# Fitting a minibinder to a family 19 glycoside hydrolase

The surface our binder covers combines a patch of aromatic and aliphatic side chains with loops rich in polar and positively charged groups. It belongs to a glycoside hydrolase family 19 catalytic domain-containing protein from Flavobacteriaceae.

Here is the target: MNELILQLNTKYNTVLNKYGVSTQLQRSHFWAQLYHESKLTPQSENLNYSAKALTSTFKKYFKDIEAANKVARKPEQIANIVYANRYNNGDVESGDGWRYRGRGFIQLTFKANYEALAKHLSNDTILTEPDTLLSEANSLVSALWFWQTNKINSVITEDNDLSVQRVTKKINGGLNGINERTSLFKEVSKLKLT

Our starting binder has 80 residues, with two helices joined by a long loop: QLLEEIQETMEEIRFAREELAEARRRSSSQRRRSSGGGSDDDDDSEEDDPQMPRLERRLKWLFFNLSILRNRLQQQQQQQ

Predicted structure:
């Protein structure tokens, strides 16, 4: 953990500053939260569901086990069904569900959200080659974009426990994982980040 | 419309929370009984596709996307 955070923090120092994650305290929160969410490893969404998992996770799309059995363990077909016709995605046959599946540290999903990030970056490569979001640089930038857009810095104060709670609510709408996030913050804050 | 997509995402969060709560109740029931009598789970391995960690990851991803959608709506309203 510590070596990886120090390496990324040094490598991306200028980008972190550009997005306003520039103080020791801000970077301590940023890296602790991102490590909790992803262990700082860019990932794509795993849609390799069993039939039983499909009926429980995607009840709207798979009403019974027979329907789920037709696509079970076929992640591309699953993605194209459950993400069809939402957020500027096309229909099942378009392939947009799989094409714009969750990627990176924030699991950016759907064509419309990829369009928003591409516009922010002035870079259409995110749209034409979505796997480029799995790069270290683009995953980090997507997380910084999220942090800036949600004004997460504005809830960080000198009260560390309260600040971890407020930042956590900005990220997941609640306090899920608060004990680990607090512990990670304490460890990460010991690092020299600025 | 962003509002319709926000509503759909919130409904998906509601469903996922209900499924996670049900999975937690089922897990508690199985610990009290020594057999699979309380579960008709035909999945060969819970390790390959564990329901509770899967639903927790799905909820996280739904919240991230909801935040993005809300920010896009806010930006759209500021441009109008």
């Amino acid at each position: 953990m510590n070596e990886l955070i120090l390496q990324l923090n040094t490598k991306y120092n200028t980008v972190l500053n550009k997005y306003g994650v520039s103080t020791q305290l801000q970077r301590s929160h940023f890296w602790a939260q991102l490590y909790h969410e992803s262990k700082l490893t860019p990932q794509s969404e795993n849609l390799n569901y069993s039939a039983k998992a499909l009926t429980s996770t995607f009840k709207k799309y798979f009403k019974d086990i027979e329907a789920a059995n037709k696509v079970a363990r076929k992640p591309e077909q699953i993605a194209n069904i459950v993400y069809a016709n939402r957020y500027n995605n096309g229909d099942v046959e378009s392939g947009d569900g799989w094409r714009y599946r969750g990627r990176g540290f924030i699991q950016l999903t759907f064509k419309a959200n990829y369009e928003a990030l591409a516009k922010h970056l002035s870079n259409d490569t995110i749209l034409t080659e979505p796997d480029t979001l799995l790069s270290e640089a683009n995953s980090l930038v997507s997380a910084l974009w999220f942090w800036q857009t949600n004004k997460i810095n504005s809830v960080i104060t000198e009260d560390n426990d309260l600040s971890v709670q407020r930042v956590t609510k900005k990220i997941n709408g609640g306090l899920n994982g608060i004990n680990e996030r607090t512990s990670l913050f304490k460890e990460v804050s010991k690092l020299k980040l600025t | 419309q962003l509002l319709e997509e926000i509503q759909e995402t919130m409904e998906e969060i509601r469903f996922a929370r209900e499924e996670l709560a049900e999975a937690r109740r089922r897990s508690s029931s199985q610990r009290r009984r020594s057999s699979g009598g309380g579960s008709d789970d035909d999945d060969d391995s819970e390790e390959d596709d564990p329901q509770m960690p899967r639903l927790e990851r799905r909820l996280k991803w739904l919240f991230f996307n909801l935040s993005i959608l809300r920010n896009r709506l806010q930006q759209q309203q500021q441009q109008q």

Every structure and outcome here is a model's prediction, and experiments might show something different.

## 1. Positions 5 and 64

We begin with E to P at position 5 and F to L at position 64. Binder E5 pairs with target R86 and touches Y87, while binder F64 rests against target I106 and F146.

This variant is predicted to bind worse, and we keep the starting design. No reliable placement emerges. Proline may disturb the helix, or leucine may fit poorly.

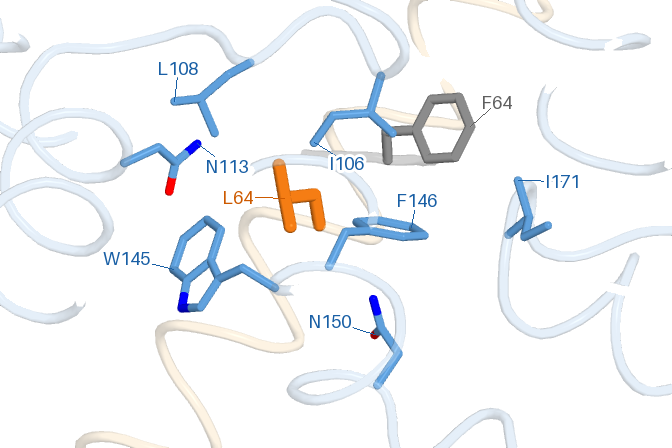
F to L at position 64, with the old side chain gray, the new one orange, and target residues, including I106, F146 and I171, blue. In every panel, a dashed line is a polar contact in that particular model; only those that persist from model to model count as bonds in the text.

## 2. Position 61

Next comes W to M at position 61, where tryptophan lies against target E45 and Q107.

The calculation favors this change, and it enters the working design. Methionine meets target Y83 and T109, while binder F63 gains target I171. A slimmer, flexible side chain probably helps the helix settle.

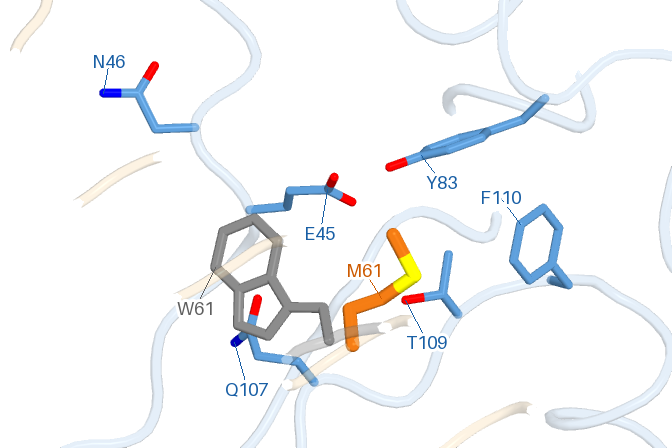
W to M at position 61, with target E45, Y83, Q107 and T109.

## 3. Positions 5 and 63

Now consider E to K at position 5 and F to K at position 63. The glutamate engages target R86 and Y87; the ring covers target I171, N172 and G173.

By the model, this variant is far less likely to bind, and its placement is uncertain. Repulsion from target R86 and loss of the ring are both plausible causes.

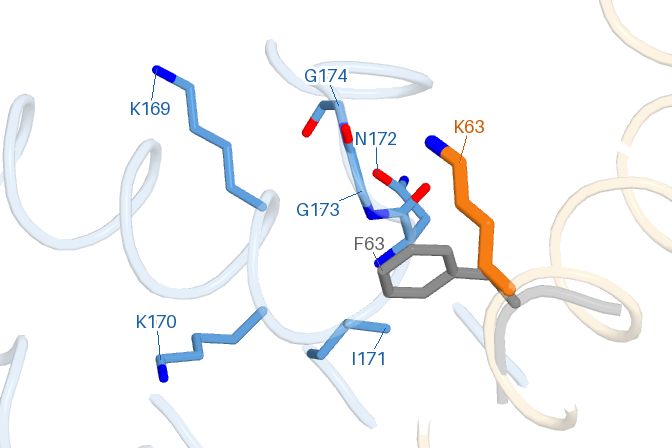
F to K at position 63, overlaid on the earlier pose, with target I171, N172 and G173.

## 4. Position 63

What about F to Y at position 63, over that same stretch of target I171 to G173?

Predicted binding is essentially unchanged, so phenylalanine stays. Tyrosine still touches target N172 and G173 and hydrogen-bonds to the N172 backbone, suggesting that either ring serves.

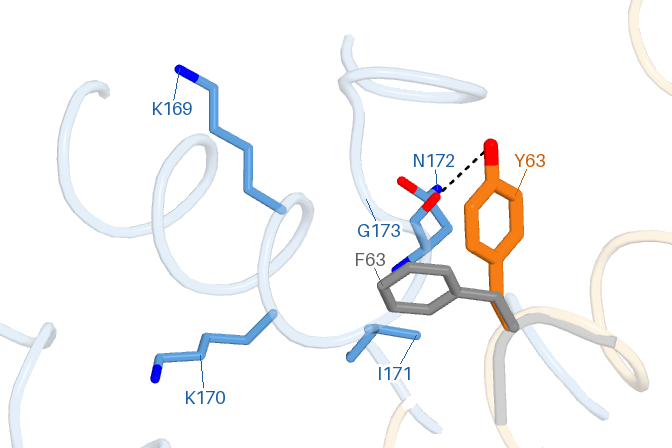
F to Y at position 63, beside target I171, N172 and G173.

## 5. Positions 43, 44 and 60

Here D to E at positions 43 and 44 accompanies K to I at position 60. The aspartates have no lasting partners; the lysine forms a salt bridge with target E37.

The calculation has no real preference, and the working design stands. Both loop positions remain free, and isoleucine leans on target E37. The salt bridge appears dispensable.

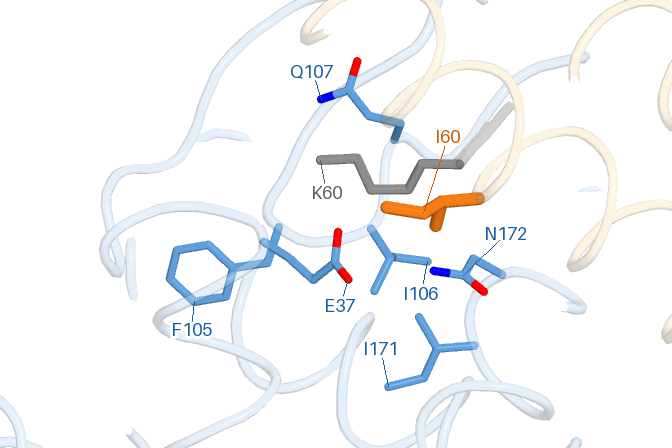
K to I at position 60, with target E37, I106 and I171.

## 6. Position 47

E to D at position 47 shortens a loop residue that has no regular target contact.

The variant is predicted to bind about equally well and is set aside. Aspartate only grazes target R73, perhaps too lightly to matter.

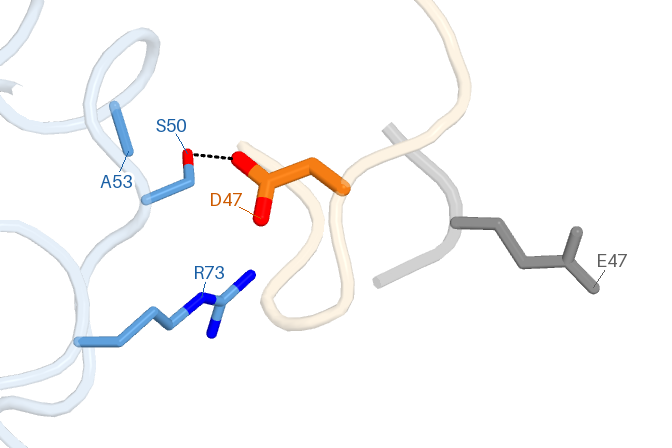
E to D at position 47, with the old binder overlaid on the new pose, near target S50 and R73.

## 7. Positions 48, 68 and 72

Take D to E at position 48, I to F at position 68 and R to E at position 72. The isoleucine sits against target N113 and W145. The aspartate brushes target R73, and the arginine skims target A112 and N113.

Binding is about as likely, by the model, and nothing carries forward. Phenylalanine retains target W145, binder E48 grazes target K52, and binder E72 is unpartnered. These positions seem tolerant.

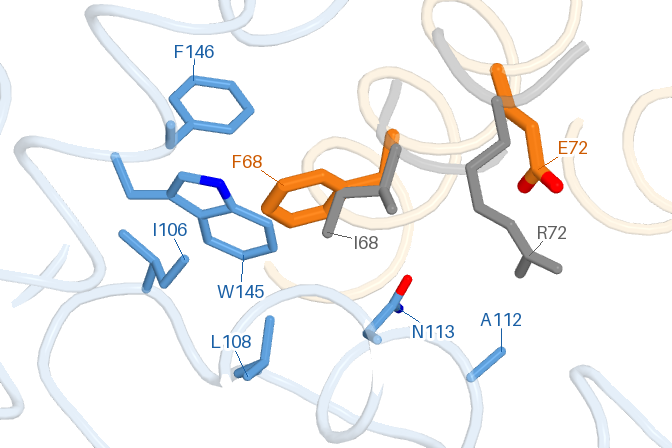
I to F at position 68 and R to E at position 72, with target A112, N113 and W145.

## 8. Positions 19 and 47

Now E to Q at position 19 joins E to D at position 47. Binder E19 hydrogen-bonds to target S56 and T57, while binder E47 is free.

The pair is predicted to boost binding, and we keep both. Glutamine bonds to the target S56 backbone, aspartate engages target S50 and R73, and binder N65 gains bonds to target Q107 and T109. Since aspartate alone is neutral, glutamine probably matters, by itself or in partnership.

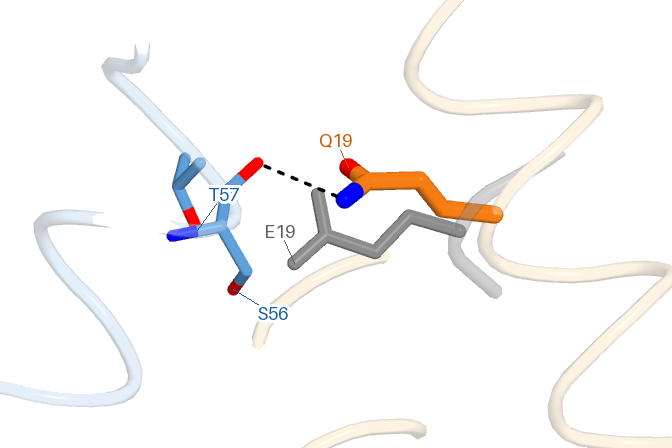
E to Q at position 19, beside target S56 and T57.

## 9. Positions 9, 24 and 64

This variant has T to V at position 9, R to H at position 24 and F to I at position 64. Threonine hydrogen-bonds to target R86 and Y87, and arginine to target N176. Phenylalanine touches target E37, I106, F146 and I171.

The calculation strongly disfavors it. Those hydrogen bonds vanish, and isoleucine reaches only target I106 and F146. Several losses may add up.

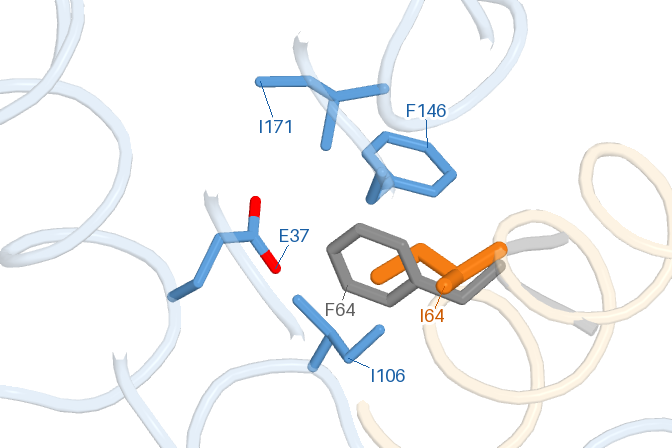
F to I at position 64, among target E37, I106, F146 and I171.

## 10. Positions 63 and 65

Next are F to E at position 63 and N to D at position 65. The ring spans target I171 to G173; asparagine hydrogen-bonds to target Q107, T109 and N113.

Together they are predicted to diminish binding sharply. Glutamate touches only target N172, and aspartate loses the bonds to target Q107 and T109. The missing ring may hurt, as may aspartate's inability to donate side-chain hydrogen bonds.

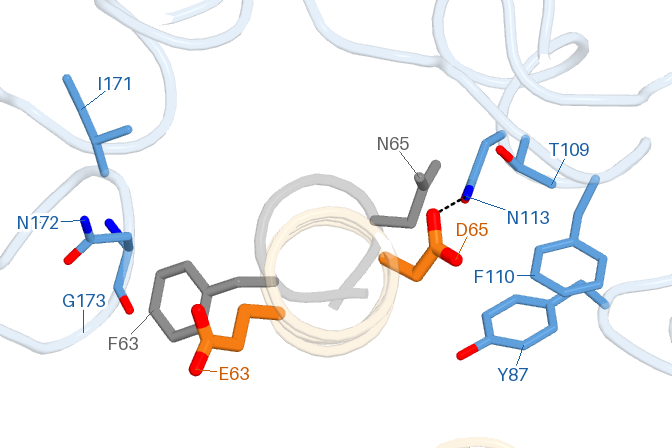
N to D at position 65 and F to E at position 63, with target T109, N113 and N172.

## 11. Positions 60 and 68

We pair K to I at position 60 with I to Q at position 68. The old lysine engages target E37, and the old isoleucine target N113 and W145.

Predicted binding holds level, so the working design stays. The binder shifts: its I60 meets target E37, F146, I171 and N172, while its Q68 merely brushes target T149. Gains may offset losses.

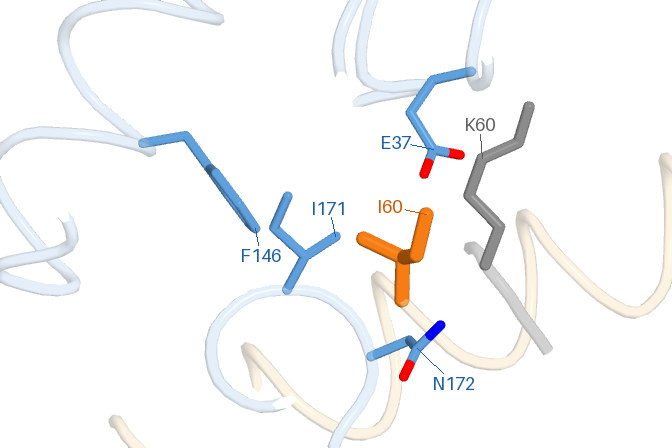
K to I at position 60, with target E37, F146, I171 and N172.

## 12. Positions 49 and 63

Consider D to E at position 49 and F to Q at position 63. Aspartate skims target N46, and phenylalanine covers target I171 to G173.

This variant is predicted to bind much worse. Position 49 keeps its faint contact, while glutamine holds only target N172, adding a backbone hydrogen bond. Losing the ring is the likelier cause, though it is not isolated here.

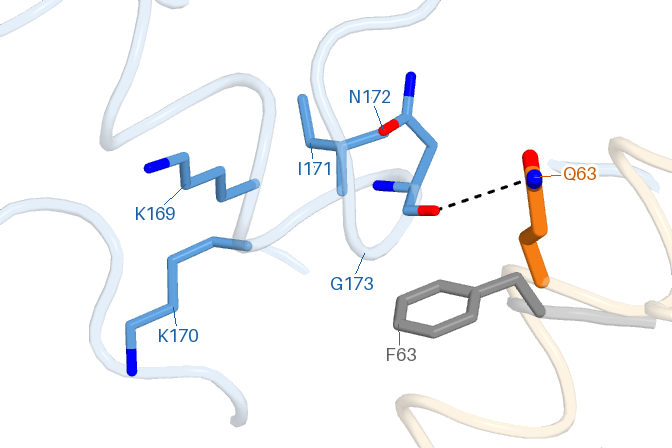
F to Q at position 63, against target I171, N172 and G173.

## 13. Positions 49 and 56

Here we have D to N at position 49, which grazes target N46, and E to L at position 56, which lacks a steady partner.

Binding becomes far less likely, by the model. Asparagine is free, and leucine scarcely reaches target N176. Binder D47 and D48 lose their salt bridges with target R73, but contacts at the changed positions explain little.

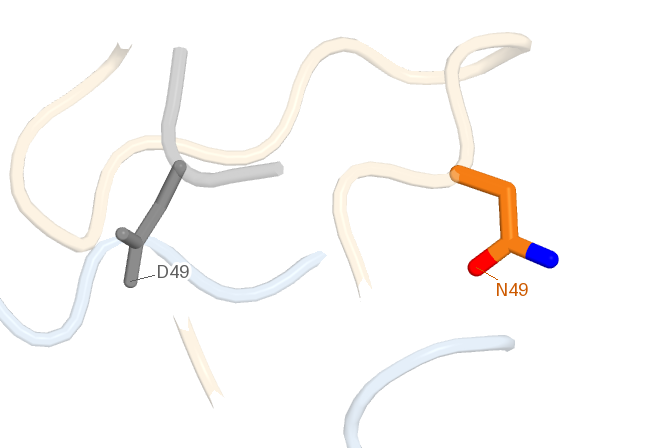
D to N at position 49, with the old binder overlaid on the new pose and no target residue near enough to draw.

## 14. Positions 24, 64 and 69

Now come R to H at position 24, F to M at position 64 and L to A at position 69. Arginine bonds to target N176, phenylalanine contacts target E37, I106, F146 and I171, and leucine meets target Y87.

The combination is favored by the calculation and becomes the working design. Histidine is unpartnered, methionine keeps all but target I171, and alanine retains target Y87. Binder L2 gains target Y87 and binder I68 gains target F146, although binder E5 and D47 lose salt bridges. Reduced bulk may let the helices seat better.

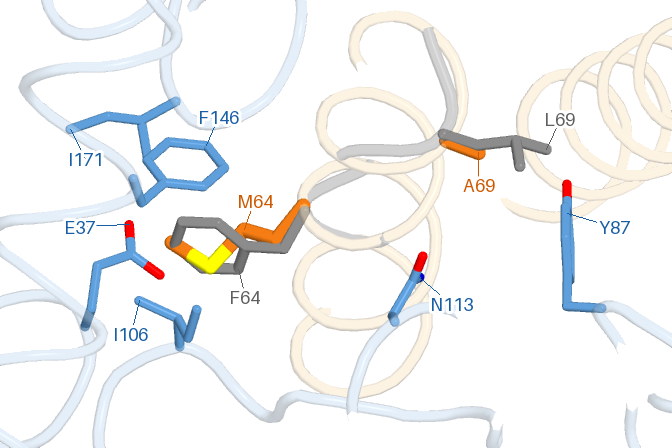
F to M at position 64 and L to A at position 69, with target Y87, I106 and F146.

## 15. Positions 50 and 64

P to N at position 50 accompanies M to F at position 64. Proline has no lasting contact; methionine touches target E37, I106 and F146.

The calculation is indifferent, and we keep neither. Asparagine is free, and phenylalanine regains target I171. Methionine alone therefore seems unlikely to explain the previous gain.

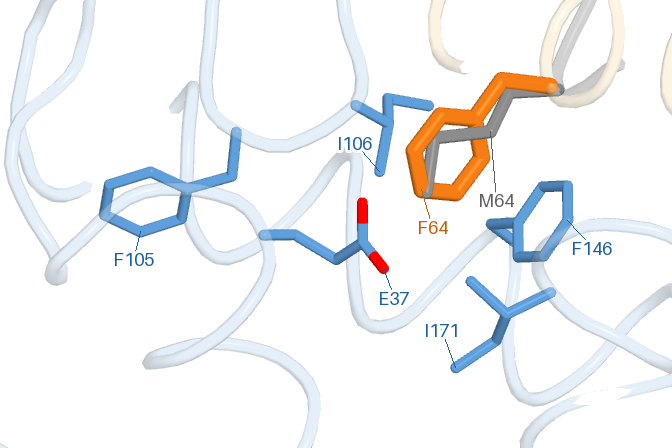
M to F at position 64, among target E37, I106, F146 and I171.

## 16. Position 15

F to Y at position 15 adds a hydroxyl to a ring resting on target K59.

The variant is predicted to bind similarly, so phenylalanine remains. Tyrosine trades that contact for a hydrogen bond to the target S56 backbone, apparently an even exchange.

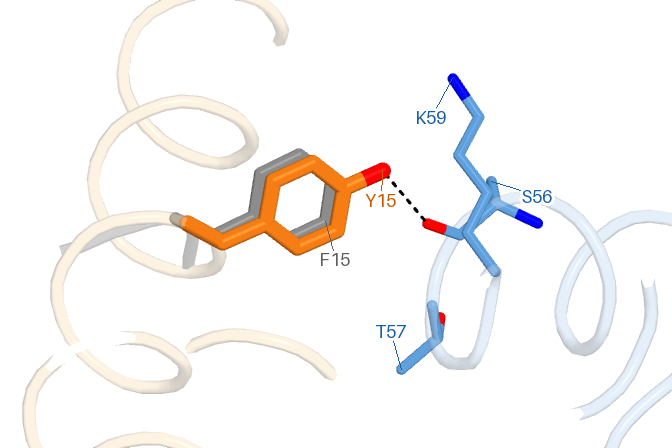
F to Y at position 15, with target S56, T57 and K59.

## 17. Position 9

T to V at position 9 replaces a residue that hydrogen-bonds to target R86 and Y87.

This change is predicted to diminish binding and is dropped. Valine touches target Y87 but makes neither bond. Since the two side chains have similar shapes, the hydroxyl is probably what counts.

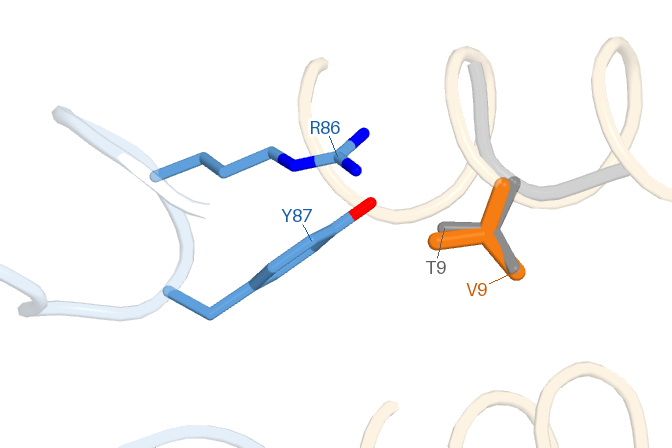
T to V at position 9, beside target R86 and Y87.

## What this target wants

The best design is variant 14, predicted to bind far better than the start: QLLEEIQETMEEIRFAREQLAEAHRRSSSQRRRSSGGGSDDDDDSEDDDPQMPRLERRLKMLFMNLSIARNRLQQQQQQQ

Its new residues are Q19, H24, D47, M61, M64 and A69.

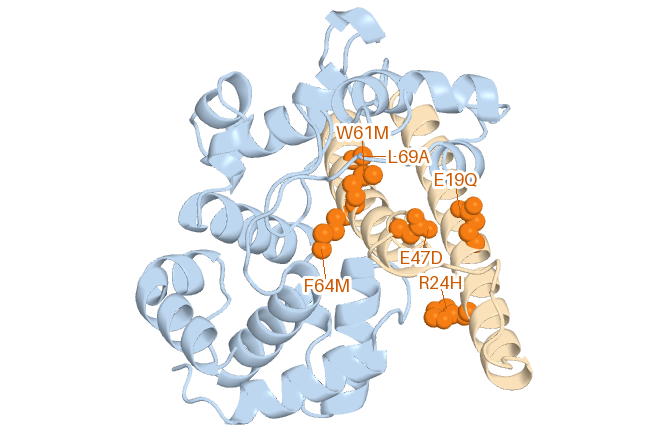
The final complex, with the target pale blue, the binder pale orange and the changed side chains as orange spheres.

On the binder's second helix, the predictions favor methionine over tryptophan at 61, against target Y83 and T109, and an aromatic ring at 63, over target I171 to G173. They accept methionine or phenylalanine at 64, against target I106 and F146, and support keeping asparagine at 65 for its hydrogen bonds. Positions 60 and 68 look more forgiving.

On the first helix, they favor threonine at 9, facing target R86 and Y87 with acidic neighbors. They also favor glutamine at 19 when paired with aspartate at 47, in the acidic loop near target R73.

They argue against valine at 9. More tentatively, because these changes come in combinations, they discourage lysine, glutamate or glutamine at 63, leucine or isoleucine at 64, aspartate at 65, proline or lysine at 5, and asparagine at 49 together with leucine at 56.